Changing a nanobody against a Ciona AD domain-containing protein

The surface covered by this nanobody spanned helices, strands and loops of the target, an AD domain-containing protein from Ciona, and mixed hydrophobic, polar and acidic side chains. All structures and binding effects here were model predictions, and experiments might show otherwise.

Target: KEWVGYSVNEILKLLNTKVEIVLKNGKKVTGSVYTIDPVTHTIVVYQDQKISTIFGHSVKSVEVLIESTQQMREKLDKLLEKNEKLFDHEYLRSRKLELEKWFVKNRIPIEISDDKLCVADVVTILPPYDVDSCHASNEIILSRIQKLISTMPQ

Starting nanobody: QVQLVESGGGSVQAGGSLRLSCAASGTSYRLNVMGWFRQAPGKEREGVAALNRYFGSTYYADSVKGRFTVSLDNAKNTVYLQMNSLKPEDTALYYCAADRRLGFAALGFEFFAYWGQGTQVTVSA

This is the structural model for those sequences.
Amino acid sequence: KEWVGYSVNEILKLLNTKVEIVLKNGKKVTGSVYTIDPVTHTIVVYQDQKISTIFGHSVKSVEVLIESTQQMREKLDKLLEKNEKLFDHEYLRSRKLELEKWFVKNRIPIEISDDKLCVADVVTILPPYDVDSCHASNEIILSRIQKLISTMPQ
Amino acid sequence: QVQLVESGGGSVQAGGSLRLSCAASGTSYRLNVMGWFRQAPGKEREGVAALNRYFGSTYYADSVKGRFTVSLDNAKNTVYLQMNSLKPEDTALYYCAADRRLGFAALGFEFFAYWGQGTQVTVSA
């Protein structure tokens, strides 16, 4: 069964579990599931003091290693409070402006609509506006935009 | 303290439209999930629609798909529910709900920490 074919009820069972995620490129990611977007099947995991977003189209399989517990839920909530700055209003506004300047400098068309940056008419960038926050159906264009973001000077 | 204030409820004839608003205040942090639940007399509260700002996704109960639209005004920190083609079975007390966490998986009560007092929607035949 393809990962993107999982139902909402099947996805709910994965919340707060420790999983091994196998990507289509053969790479493996192990982490605790904080949430999953039922529409895109994008997975947000926590591992080694890091939050990782794994886009659903990249997932080959997901295997539960440790079942959900109340202790795991509480642990994840506390750890994500430490990373809450990524969703501070001022941080997000500043990040969006930096991306806008960067795409304009590189002559890439952009449109801003509410919280969305629509880039090259086909790529949508959502909060927190990092490389992993890009969405598009065209993998070649997605990869190019992601690479451009990763080269942004700090 | 987070406060959610609903408005826009009222009475309308079947086939009509209403737009509900929910303004969020009392917080310096972002509410990443905002949505709408409803409860008809004698029935359990059910999820209607929700918007996840982190994923940019919207979610709808099957009973309202194609008729209701959830949207957000970031500047006013306000979520809306546009209700078109209203039916008598849409009659209910509509609650705004929100949460600060990164996301949610469904229209379940357990994913929402903050709740409004509700606004009544009545649809007459």

Numbering runs sequentially along each chain, without an antibody scheme. Every change was made in the binder, on the best design so far, called the template. The first template had no reliably predicted binding position.

1. Modeling suggested that, upon G103N in CDR3, the binder lost affinity. Neither version docked convincingly, so no contact could explain the loss, and the change was dropped.

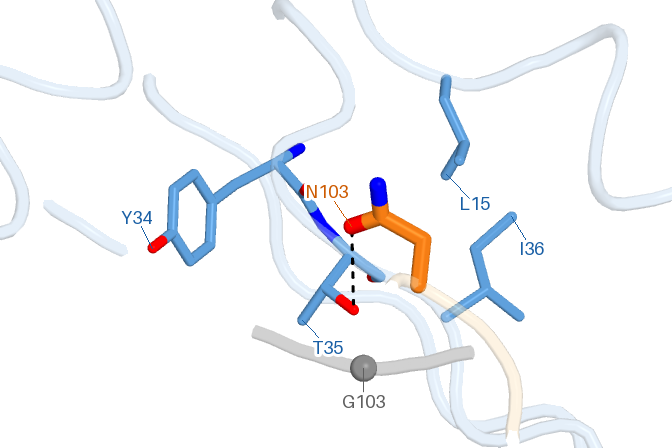
G103N near target L15, Y34, T35 and I36, with the old binder laid onto the new pose (old side chain gray, new orange, target residues blue). Throughout, dashed lines are the polar contacts of just the one model drawn; some don't hold up in repeat predictions, and the text doesn't count them.

2. One would have expected the variant with R30M in CDR1 and F55G in CDR2 to bind more weakly than the template. It gave up a positive charge and an aromatic ring, but with both placements uncertain, the cause was unclear. Neither change was kept.

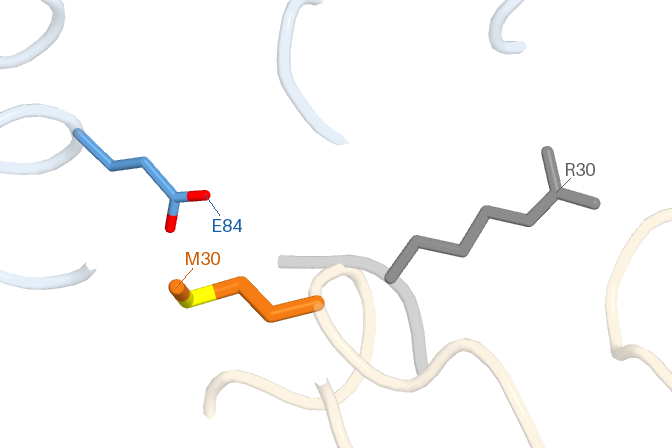
R30M near target E84, with the old binder laid onto the new pose.

3. Y29N and N32M in CDR1, with R100K and G103N in CDR3, were predicted to be favorable for binding. A well-defined complex emerged: binder N29 made a backbone-to-backbone hydrogen bond with target H89, and M32 lay against target F87 and H89, rings that suit a flexible, nonpolar methionine. In CDR3, K100 only grazed target Y34, and N103 target L15 and T35. No single change could take the credit, and G103N alone had scored as a loss. All four entered the template.

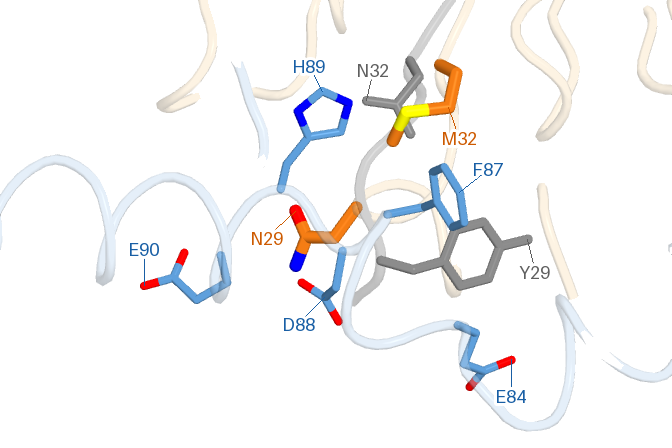
Y29N and N32M beside target E84, F87, D88, H89 and E90.

4. What R30K produced in the model was essentially unaltered binding. Lysine preserved arginine's salt bridge to target E84, suggesting that either positive side chain could serve. Packing against target D88 disappeared, as did hydrogen bonds from binder L31 and R53 to target H89, while binder L102 reached target F87. The template kept arginine.

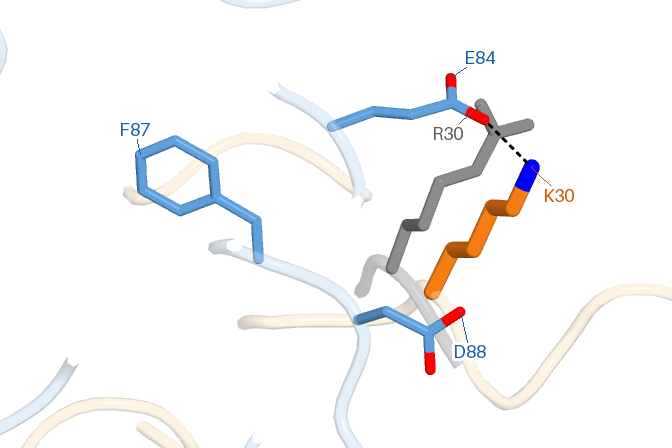
R30K with target E84, F87 and D88.

5. Once R30Q, Y54S, S57K and R101Y were introduced, the nanobody became a much weaker predicted binder. It no longer docked reliably. In the template, R30 and R101 had formed salt bridges with target E84 and D77, Y54 had rested against target F87 and P127, and S57 had hydrogen-bonded to target D37. Any of these losses could have mattered, and the set was discarded.

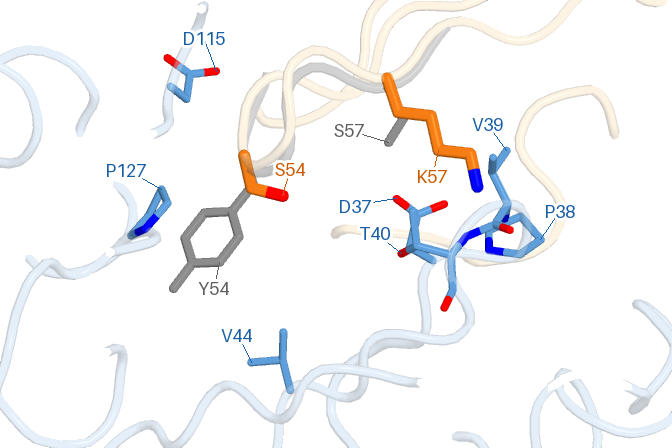
Y54S and S57K near target D37, V39, V44 and P127, with the variant laid onto the earlier pose.

6. Honestly, the R30P and S57G mutant looked like a big step backward in the predictions. Its placement became uncertain. Proline could not replace arginine's salt bridge to target E84, and glycine had no hydroxyl for target D37. Both also alter backbone flexibility, which may have disturbed CDR1 and CDR2. The template stood.

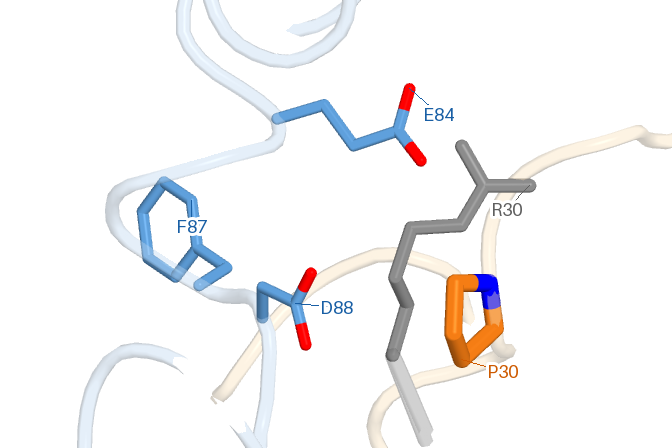
R30P with target E84, F87 and D88.

7. Modeling suggested that S57A cost the binder affinity. Alanine removed only the hydroxyl that had hydrogen-bonded to target D37, yet the complex lost its definition. This isolated change pointed to that bond as a real anchor in the model, and serine stayed.

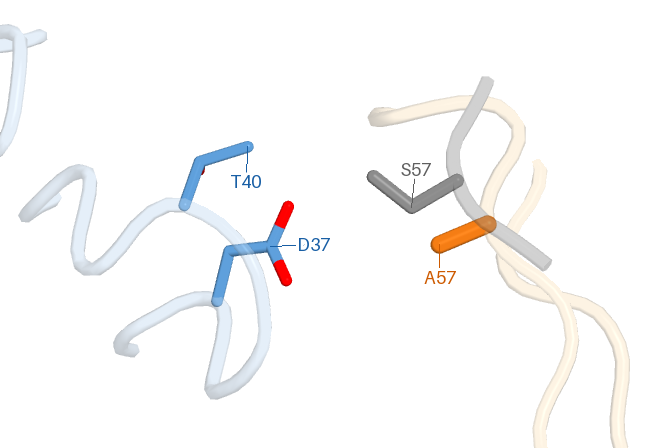
S57A with target D37 and T40.

8. One would have expected the variant carrying L31Y, G56L, S57N and R101Y to bind far more weakly. No dependable placement remained. Binder L31 had hydrogen-bonded through its backbone to target H89, and G56 had just brushed target D115. Added bulk may have fitted poorly, but the variant also replaced the partners of target D37 and D77, so the causes could not be separated. It was set aside.

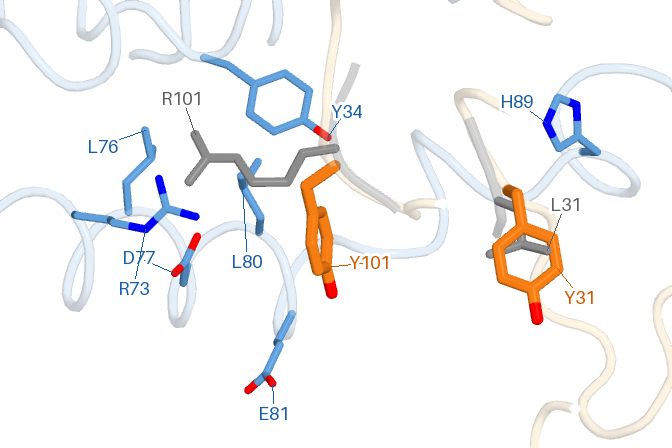
R101Y and L31Y near target Y34, R73, D77 and H89, with the variant laid onto the earlier pose.

9. F104P in CDR3 was computed to be favorable for binding. Phenylalanine had made no lasting contact, whereas proline settled against target L12, L15 and P38. Its compact ring probably fitted this hydrophobic patch better and may have stiffened the loop. It joined the template.

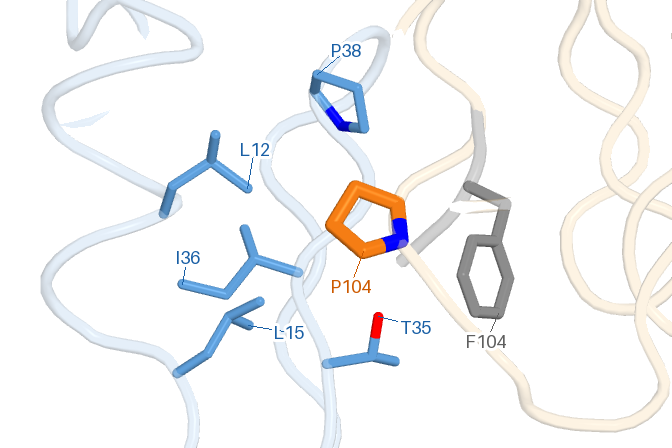
F104P with target L12, L15, T35, I36 and P38.

10. What Y54L and L102P produced was weaker predicted binding. Binder Y54 had touched target F87, L92 and P127 and hydrogen-bonded to the P127 backbone; leucine, shorter and without a hydroxyl, reached only F87. At 102, proline kept the backbone hydrogen bond to target T35 but lost the one to Y34, plausibly because it lacks an amide hydrogen. Neither change was adopted.

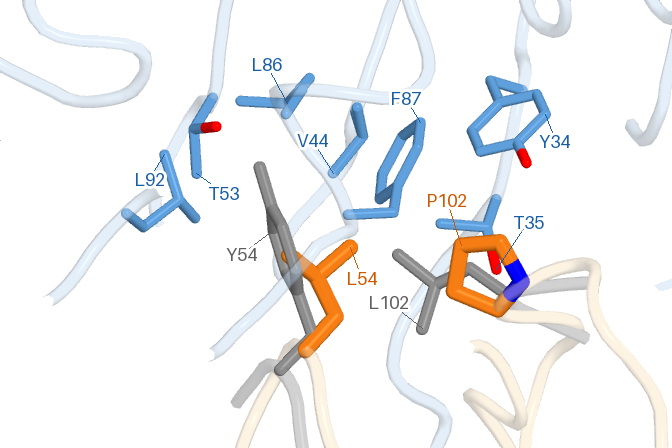
Y54L and L102P with target Y34, T35, F87 and L92.

11. Once R30A, Y54W, G56R and S57F were introduced, the nanobody became a far weaker binder in the model. It had no trustworthy placement. Alanine removed the charge facing target E84, while tryptophan and phenylalanine lacked the hydroxyls suited to target P127's backbone and D37. Three enlarged side chains may also have crowded CDR2. The template was unchanged.

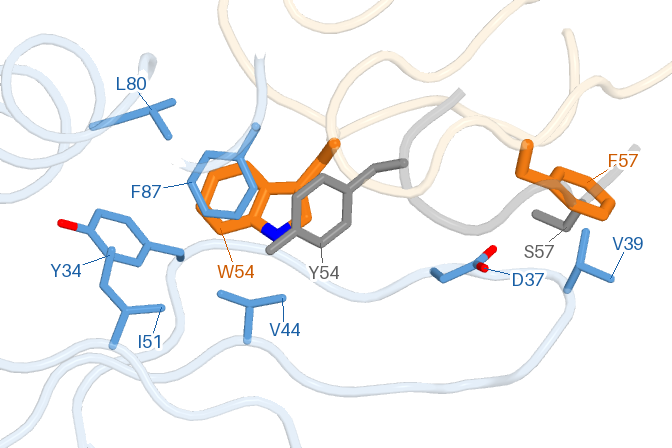
Y54W and S57F near target Y34, D37, V39, V44 and F87.

12. Honestly, the mutant with N52S in CDR2 and F112Y in CDR3 looked like an improvement in predicted binding. Neither position held a steady target contact before or after, so the effect was presumably indirect. Elsewhere, binder Y54 gained target V44, K100 formed a salt bridge with target E84, and M32 traded target H89 for Y34, although L102 lost its hydrogen bond to Y34. Both changes were carried forward.

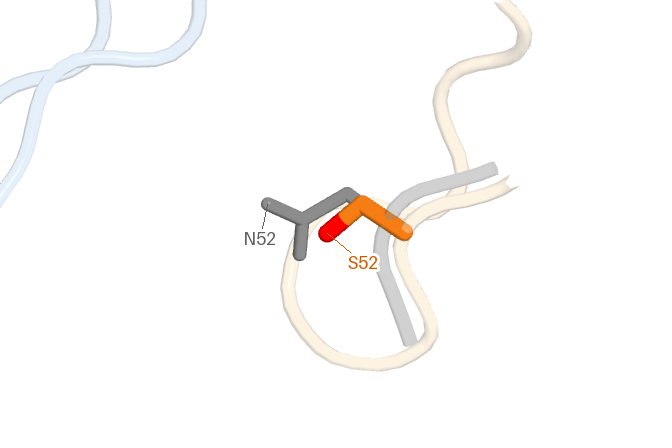
N52S, with no target residue close enough to draw.

13. Modeling suggested that, upon S28T in CDR1 and F109P in CDR3, the binder gained affinity. Again, neither the old nor the new side chains steadily touched the target. Binder N29 now met target E90 and L102 regained its hold on target Y34, while the K100 salt bridge vanished. Subtle loop reshaping was possible, but the contacts gave no clear explanation. This became the template.

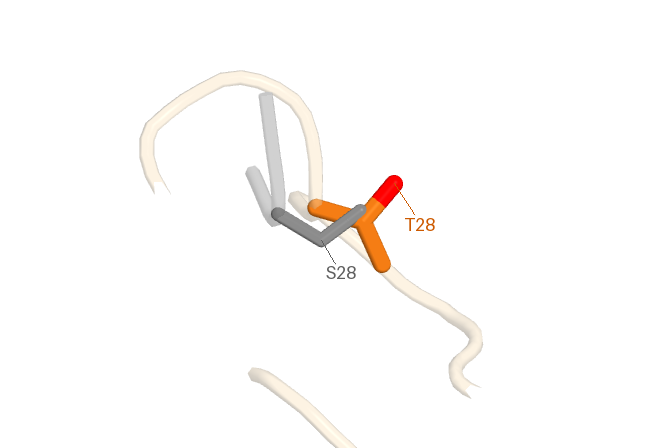
S28T, with no target residue close enough to draw.

14. One would have expected the A105L variant to bind about as tightly as the template. Alanine had only skimmed target V8 and L12, and leucine leaned against both. The extra hydrophobic contact brought no evident benefit, so alanine remained.

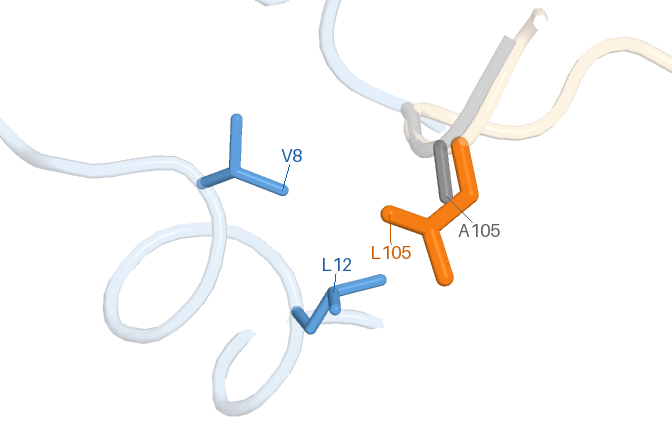
A105L with target V8 and L12.

15. N29Y, F55Y, G56R and L102Y together were predicted to be strongly unfavorable for binding. The binder shifted. Y29 lacked asparagine's contacts with target H89 and E90, R56 found no stable partner, and R30 lost target E84 and D88. Y55 hydrogen-bonded to target T35 and the D37 backbone but left T42 and V44, while Y102 gave up target Y34 and touched F87. The new bonds apparently could not repay the losses, and nothing was kept.

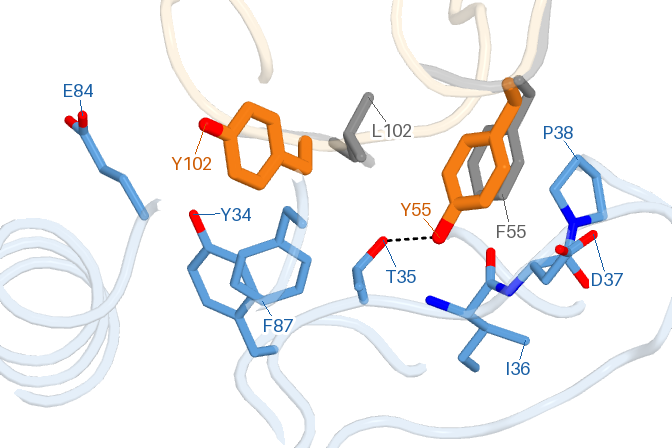
F55Y and L102Y near target Y34, T35, D37, P38 and F87, with the old binder laid onto the new pose.

16. What R53N and S57G produced was much weaker computed binding. Binder N53 stayed against target H89, as arginine had, and added a hydrogen bond. Glycine, however, lost serine's bond to target D37 and scarcely reached V39. Binder Y59 also let go of D37, and Y54 of target V44 and T53. A loosened CDR2 would fit the S57A result, though R53N may have contributed. The template stood.

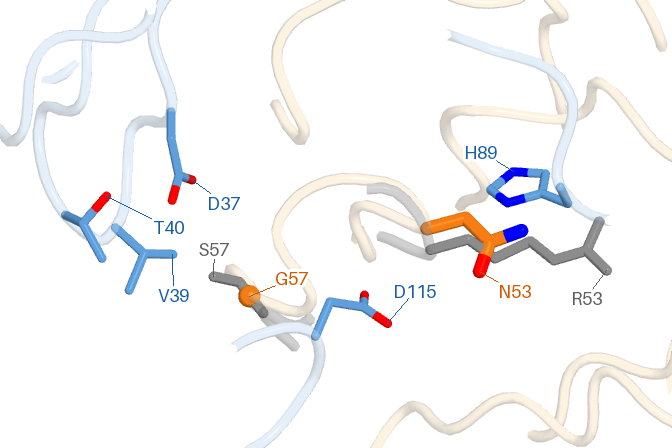
R53N and S57G with target D37, V39, T40 and H89.

17. Once Y59M, R101D, L102I and P104G were introduced, the nanobody became a far weaker predicted binder. Its placement was no longer credible. Methionine lacked tyrosine's hydroxyl for target D37, and aspartate put a negative charge where arginine had paired with target D77. Isoleucine's branching may have disturbed the backbone bonds to target Y34 and T35, and glycine offered nothing to target I11, L12 and L15. The set was rejected.

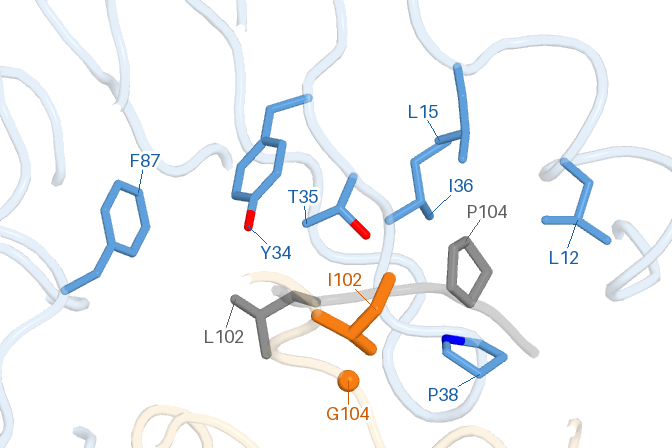
L102I and P104G near target L12, L15, Y34, T35 and P38, with the variant laid onto the earlier pose.

The best design was variant 13, carrying S28T, Y29N, N32M, N52S, R100K, G103N, F104P, F109P and F112Y. It had a confidently modeled interface and was predicted to bind far better than the start.

Final nanobody: QVQLVESGGGSVQAGGSLRLSCAASGTTNRLMVMGWFRQAPGKEREGVAALSRYFGSTYYADSVKGRFTVSLDNAKNTVYLQMNSLKPEDTALYYCAADKRLNPAALGPEFYAYWGQGTQVTVSA

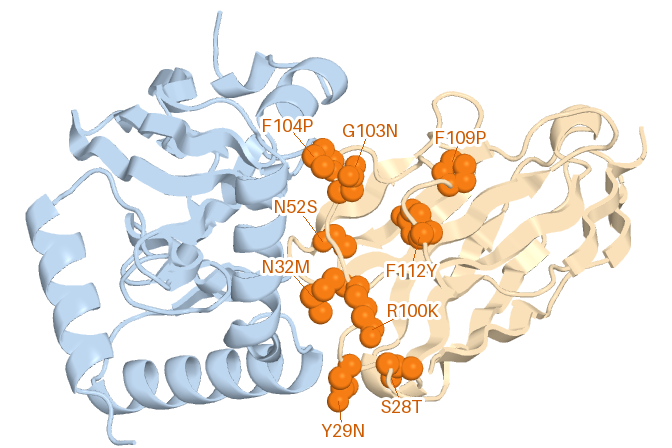
The final complex, with the target pale blue, the binder pale orange and the side chains that differ from the start as orange spheres.

For this target, the predictions favored hydroxyl groups at binder S57 and Y59 facing target D37, and positive side chains at binder 30 and 101 facing target E84 and D77. They favored aromatic rings in CDR2, with Y54 reaching target F87, L92 and P127, and F55 lying over target T42 and V44. In CDR1, N29 and M32 suited the target's F87 to E90 stretch. In CDR3, L102 supplied backbone hydrogen bonds to target Y34 and T35, and a compact proline at 104 suited target I11, L12 and L15.

Single changes supported serine at 57, proline at 104 and either arginine or lysine at 30; the other preferences rested on contacts and combined changes. The predictions argued against replacing S57, removing the charges at 30 or 101, putting bulk at G56, or trading Y54 or L102 for side chains that disrupt their hydrogen bonds.